Researcher: A tyrosine on a strand of the target lies against two helices of a 66-residue minibinder. The target is an AbiEii/AbiGii toxin family nucleotidyl transferase from Nocardia aurantia, possibly just one domain.

Target sequence: MTVQSLLPNATMIGGSAVTVHTGHRLSGDADLVLRNLDRDWQEVRSELEDLQDWITDHPKIPTNLMGRYGGARVSVRKLNRLRDIELAEVTYQGRPLRVAAPAELVRMKALAILARNLTRDYVDIVALDEGLREAGSSAATAIAAFDNYYSEHKSAGSLARQVITALADPNPRETDPQAVLDELAGLRNDLKNWEQIRLRCQRIAEDIE

Starting binder: GDEEVEAYYEAVKKYIKETGAKQVIERLEKMLEETDNEDVKALLMILIFILIQFENLNGSDSSSSQ

Structure prediction before any mutation:
């Protein structure tokens, strides 16, 4: 039994979780998912409000706790699917981090592409794919299984199919994705090429099919 | 999430420059030792991770130090 089997339910997700695995860019967000946030919301809020320089964004719905700490946006959200998040064991400065596994982060970033379609979401998938391929897997494999993790969301058909379509023709909301890459804090230099990111996404889409 | 990447990155950089990353990390580590709430512990560790990443950027950026 590892130390992580005794850790809290909170799971690190979002851009900071991707960065834990990849180191490819900086993220100014602290994102967590809690299965029982609606039960624990007031307790977590109360403790956070004891931090100097913490600001709660209130009033918020009880399934989300939003705030800011030193400029960092903090989001704690209720897990809104039946299947638990796959975890990775990571140790940071001698402390265990409960972090979503790279394959889960690919699926979450794919959902983010469908919802908001931002340049950095494509970059994050490419960076995660690099690590997954080194481990004998791939972003394509994670996305091929997409509907198994989000079975409650099959309202109009396969979400995996929608993700494949988006990756096959990346068209992020920003007018100039290259300018976005040039401005992403800490972004690894070899990732500062939108055309290469776009081609990598197209390769991932082809590998799913 | 609903991230506005540019706004958050600049706000964190400003906070670190004005307050000092070491001082903020020590504050977070003290709370990490004092709290019995494991979910708050997880959040504190994420915040510490973010601050260290931004401290490294300030070092590599060199624009804030001679």
């Amino acid at each position: 039994m590892t130390v992580q089997s005794l850790l809290p339910n909170a799971t690190m997700i979002g851009g900071s979780a991707v960065t834990v695995h990849t180191g490819h860019r900086l993220s100014g967000d602290a994102d967590l998912v809690l299965r029982n946030l609606d039960r624990d919301w007031q307790e977590v809020r109360s403790e956070l409000e004891d931090l100097q320089d913490w600001i709660t964004d209130h009033p918020k719905i009880p399934t989300n706790l939003m705030g800011r700490y030193g400029g960092a946006r903090v989001s704690v959200r209720k897990l809104n699917r039946l299947r638990d998040i796959e975890l990775a064991e990571v140790t940071y400065q001698g402390r265990p981090l409960r972090v979503a596994a790279p394959a889960e982060l690919v699926r979450m970033k794919a959902l983010a592409i469908l919802a908001r379609n931002l340049t950095r979401d494509y970059v994050d998938i490419v960076a995660l794919d690099e690590g997954l391929r080194e481990a004998g897997s791939s972003a394509a494999t994670a996305i091929a299984a997409f509907d198994n993790y989000y079975s409650e969301h099959k309202s109009a058909g396969s979400l995996a199919r929608q993700v494949i379509t988006a990756l096959a023709d990346p068209n992020p909301r920003e007018t100039d994705p290259q300018a976005v890459l040039d401005e992403l804090a800490g972004l690894r230099n070899d990732l500062k090429n939108w055309e290469q990111i776009r081609l990598r996404c197209q390769r991932i889409a082809e590998d799913i099919e | 999430g609903d991230e506005e990447v540019e706004a958050y990155y600049e706000a964190v950089k400003k906070y670190i420059k004005e307050t000092g990353a070491k001082q903020v990390i020590e504050r977070l580590e003290k709370m990490l030792e004092e709290t019995d709430n494991e979910d708050v512990k997880a959040l504190l560790m994420i915040l510490i991770f973010i601050l260290i990443q931004f401290e490294n950027l300030n070092g590599s950026d060199s624009s804030s130090s001679q």

Modeller: That is the target's Y69. Every structure and binding effect here is predicted, with no binder made or tested. We compare each variant with the template, the best design so far.

Researcher: How do the binder edits G1K and V40K affect binding?

Modeller: Predicted binding suffers badly, with no reliable pose. Binder G1 has no lasting contact, while V40, in helix 3, rests against target V44 and E47. Lysine may fit poorly there despite the nearby acid, but either edit could be responsible.

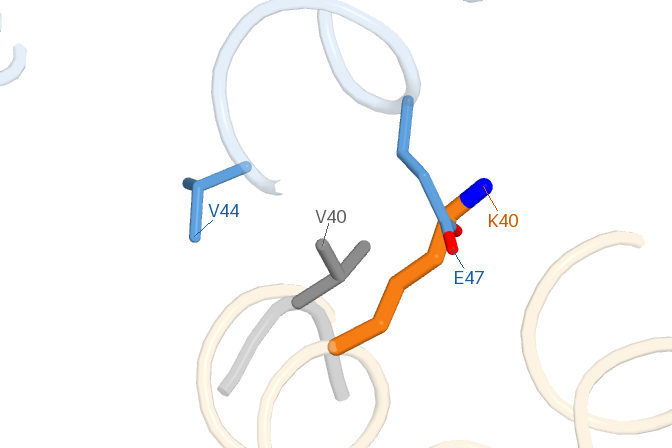
V40K laid onto the earlier pose near target V44 and E47, with the old side chain gray, the new orange and target residues blue. Dashes in these pictures mark polar contacts in a single prediction; the text goes by what most predictions agree on, which may be fewer bonds.

Researcher: Is G1S with Y8F an upgrade?

Modeller: No, a steep predicted downgrade, without a dependable pose. The binder's Y8, in helix 1, lies against target R73, and phenylalanine removes only its hydroxyl. Losing the flexible terminal glycine could also matter, but the contacts don't explain the result.

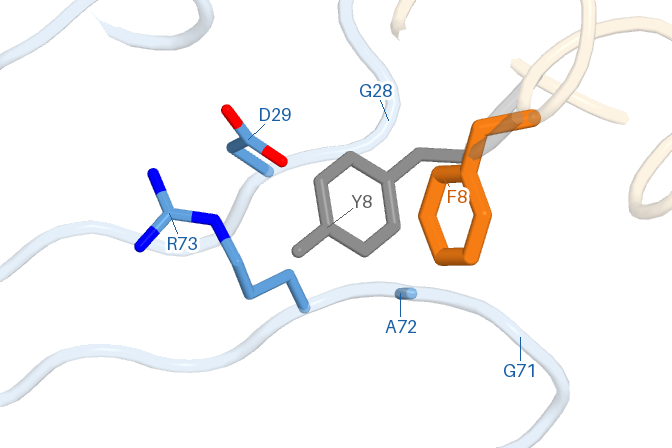
Y8F laid onto the earlier pose near target D29 and R73.

Researcher: With Y9G and Y15M, would the complex be more or less stable?

Modeller: Much less stable, as modelled, and its arrangement is uncertain. Binder Y9 touches target A185, and binder Y15 hydrogen-bonds to target D53. Methionine cannot keep that bond, and glycine may loosen helix 1.

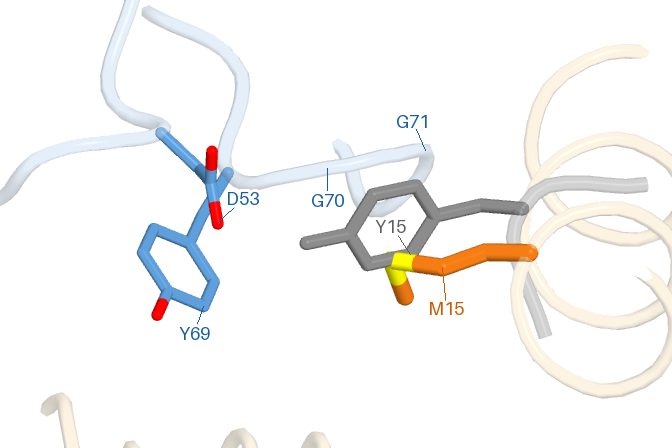
Y15M near target D53, Y69 and G70.

Researcher: What do I46T and L51F do to binding?

Modeller: Predicted binding improves, and both enter the template. In helix 3, threonine keeps the isoleucine's contacts with target M12, A30 and L32. Binder L51 has no steady partner, whereas phenylalanine reaches target Y69 and G70. An aromatic ring plausibly suits that tyrosine and exposed backbone, though the edits share the credit.

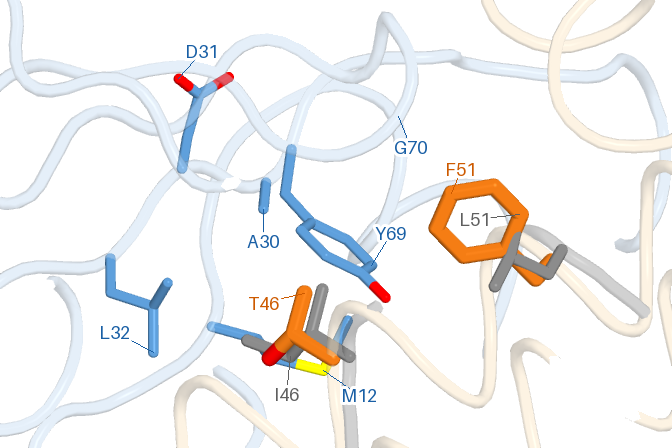
I46T and L51F near target M12, A30, L32, Y69 and G70.

Researcher: Are V5S and Y9S an upgrade?

Modeller: Yes, a predicted upgrade, and both carry forward. Binder position 5 only grazes target R120 either way. At position 9, tyrosine's contacts with target L26 and A185 give way to a serine hydrogen bond to the backbone of target G28. Binder E6 also reaches target L184 and A185. Smaller side chains may let helix 1 settle closer.

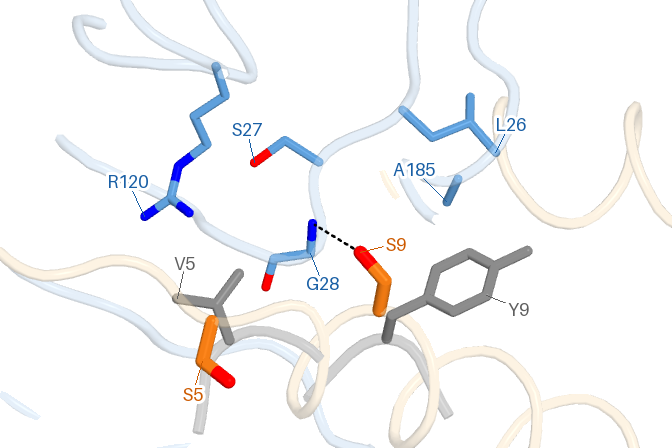
Y9S and V5S near target L26, G28, R120 and A185.

Researcher: Would L28E and D39M make the complex more or less stable?

Modeller: About equally stable in the prediction, so the template stands. Glutamate in helix 2 keeps contact with target Y69 but loses target L51. Methionine gives up the aspartate's hydrogen bond to target A10 and reaches target W41, V44 and V76. Nonpolar gains may offset the losses.

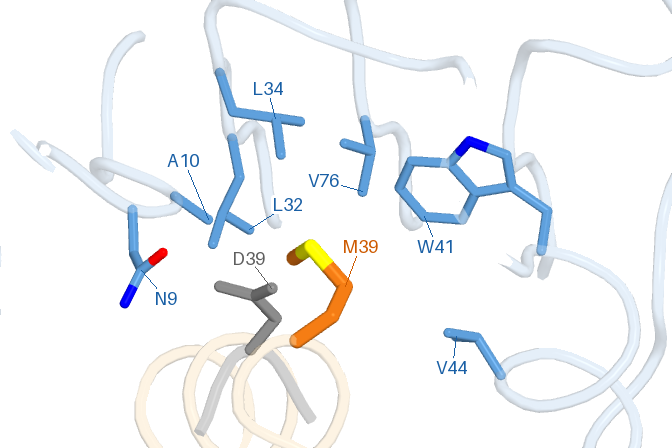
D39M near target A10, W41, V44 and V76.

Researcher: Characterise the effect of V24P and A42L.

Modeller: Binding is predicted to improve, and the template takes both. Proline keeps the valine's contact with target Y69 and adds a hydrogen bond through its own backbone. In helix 3, binder A42 touches only target A10, while leucine also reaches target T11, L32, L97 and R98. It probably fills spare room, though neither edit appears alone.

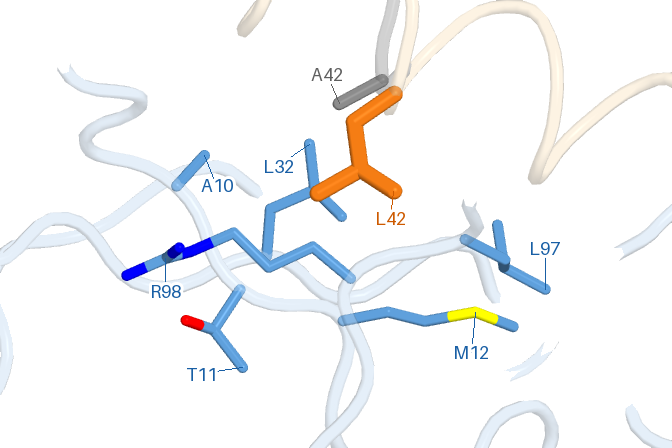
A42L near target A10, T11, L32, L97 and R98.

Researcher: Is Y15F with F49R an upgrade?

Modeller: No, a severe predicted downgrade, with no trustworthy pose. The binder's Y15 loses the hydroxyl that bonds to target D53. Its F49, in helix 3, nestles against target T19, V20 and Y92, where arginine would probably bury a charge.

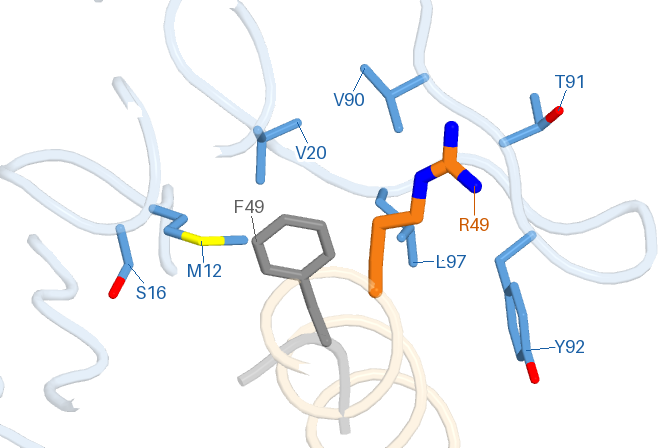
F49R near target M12, V20 and Y92.

Researcher: Would L43I and L57Y leave the complex more or less stable?

Modeller: The computed stability is about equal, so neither stays. Isoleucine retains target L32 and exchanges target V74 for L48 and V76, one nonpolar contact for another. Tyrosine keeps the leucine's contact with target L26 and adds G186, without evident benefit.

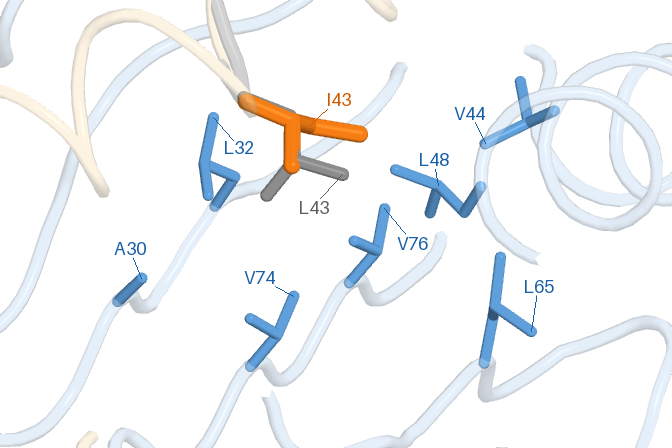
L43I near target L32, L48, V74 and V76.

Researcher: How does binding respond to Y8E and L44F?

Modeller: Predicted binding is essentially unaltered, and so is the template. Glutamate keeps the tyrosine's contact with target R73 and swaps target R68 for G28, but sits near the like-charged target D29. Attraction and repulsion may cancel. Binder position 44 merely brushes target L48 with either residue.

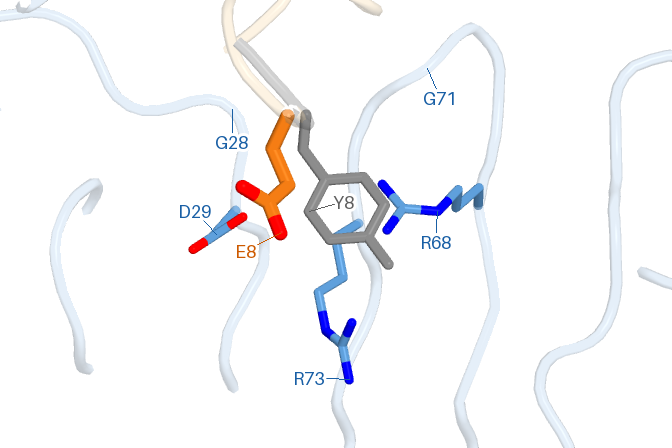
Y8E near target G28, D29, R68 and R73.

Researcher: Do Y15L and F51Y make an upgrade?

Modeller: No, more of a predicted sidegrade, and we keep neither. Leucine still touches target G70 but loses the bond to target D53. The new tyrosine stays against target Y69 and hydrogen-bonds to the backbone of target Y69 and G71. That may compensate, but the D53 bond seems dispensable here, so its loss need not explain the earlier setbacks.

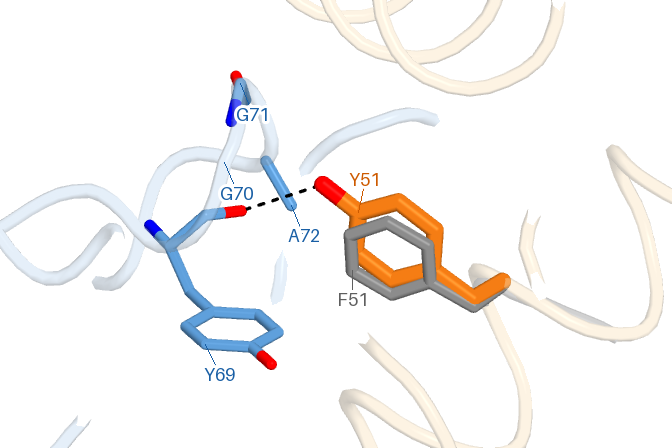
F51Y near target Y69, G70 and G71.

Researcher: With M31Q and I52V, is the complex more or less stable?

Modeller: About equally stable, as predicted, so the template remains. Glutamine in helix 2 keeps the methionine's contact with target L51 and bonds to the backbone of target E47. The shorter valine largely withdraws from target Y92 and Q93, perhaps cancelling any gain.

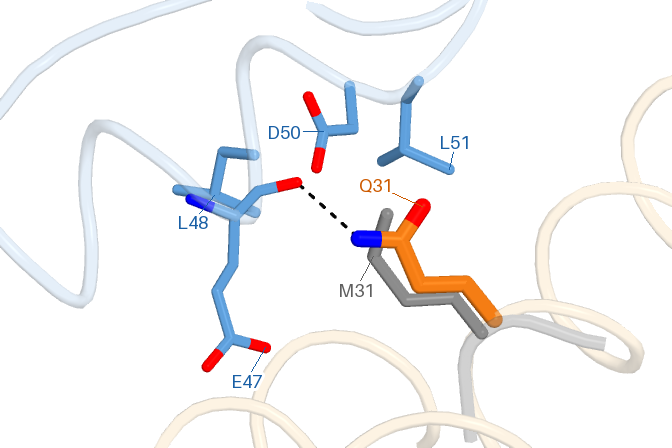
M31Q near target E47 and L51.

Researcher: What is the effect of Y8S and L57V?

Modeller: Modelled binding hardly changes, and neither is adopted. Serine leaves target R68 and R73, touches target G28 and hydrogen-bonds to target D29. Valine still meets target L26. Binder position 8 apparently needs neither a ring nor bulk.

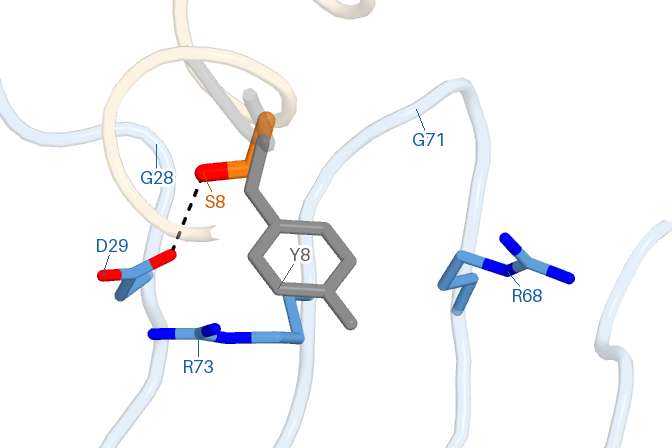
Y8S near target G28, D29, R68 and R73.

Researcher: Is M31A with F51Y an upgrade?

Modeller: No, a predicted sidegrade that leaves the template unchanged. Alanine nearly loses the methionine's contact with target L51. Tyrosine stays beside target Y69 and bonds to the backbone of target Y69, G71 and A72. Those bonds may only repay the cost of taking its hydroxyl out of water, or offset the accompanying edit.

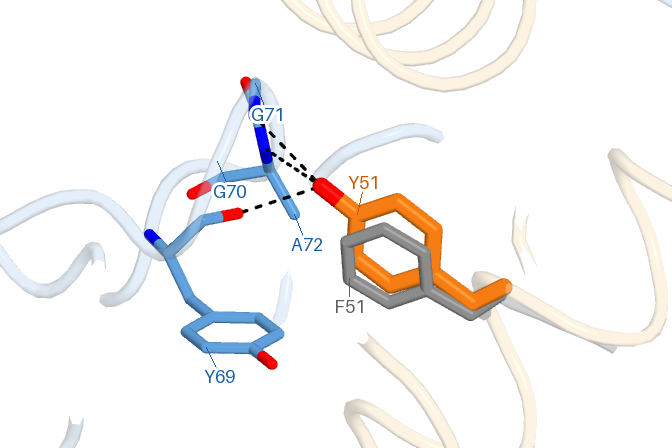
F51Y near target Y69, G71 and A72.

Researcher: Would V12I and R27A make the complex more or less stable?

Modeller: Less stable in the prediction, so both are dropped. Isoleucine keeps the valine's contacts with target G71 and A72 and adds G28, while alanine loses the arginine's hydrogen bond to target Q52. Binder S9 and P24 also lose their bonds to target G28 and Y69. Crowding in helix 1, a weakened helix 2 contact, or both could be responsible.

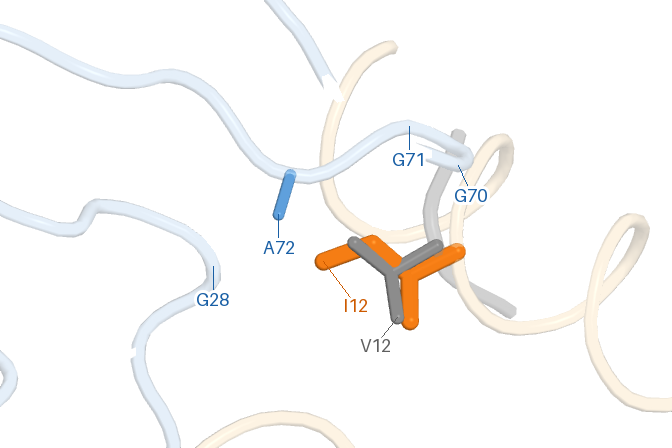
V12I near target G28, G71 and A72.

Researcher: How do P24E and F54L affect binding?

Modeller: Predicted binding suffers greatly, and neither is kept. Glutamate still bonds to target Y69 but approaches the like-charged target D53. In helix 3, binder F54 covers target L26, S27, G28 and A185, while leucine holds none of them steadily. Repulsion and lost packing may both contribute.

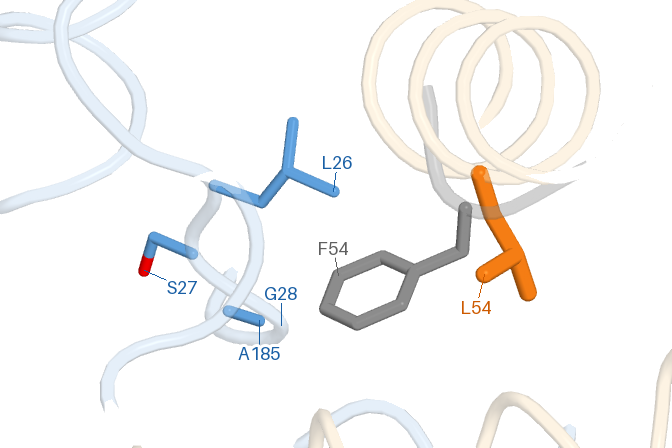
F54L near target L26, S27, G28 and A185.

Researcher: Which design is best overall?

Modeller: The template carrying V5S, Y9S, V24P, A42L, I46T and L51F. Its predicted binding is far better than the starting binder's, with a confidently modelled interface.

Final binder: GDEESEAYSEAVKKYIKETGAKQPIERLEKMLEETDNEDVKLLLMTLIFIFIQFENLNGSDSSSSQ

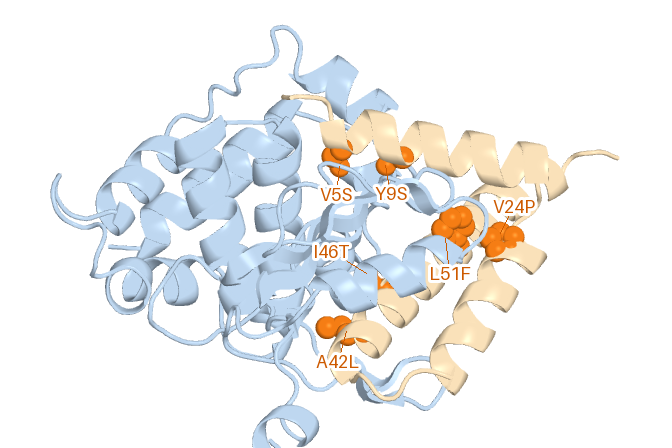
The final complex, with the target pale blue, the binder pale orange and side chains that differ from the start as orange spheres.

Researcher: What does this target want from a binder?

Modeller: The predictions favor a largely nonpolar helix 3, though paired edits make each preference an inference. That means leucine at binder position 42 against target L32 and L97, an aromatic at 51 beside target Y69, and phenylalanines at 49 and 54 against target Y92 and the L26 loop. Threonine suffices at 46.

Around that core, they favor small serines at binder positions 5 and 9, which in the final model bond to target D29 and G28, along with proline at 24 beside target Y69 and arginine at 27 reaching target Q52. Binder positions 31 and 57 seem tolerant, and 8 accepts glutamate or serine.

They weigh against positive charge at binder positions 40 and 49, an acid at 24, glycine at 9, extra bulk at 12, and trimming 27 or 54. Both variants replacing binder G1 also fare badly in the predictions, for reasons that remain unclear.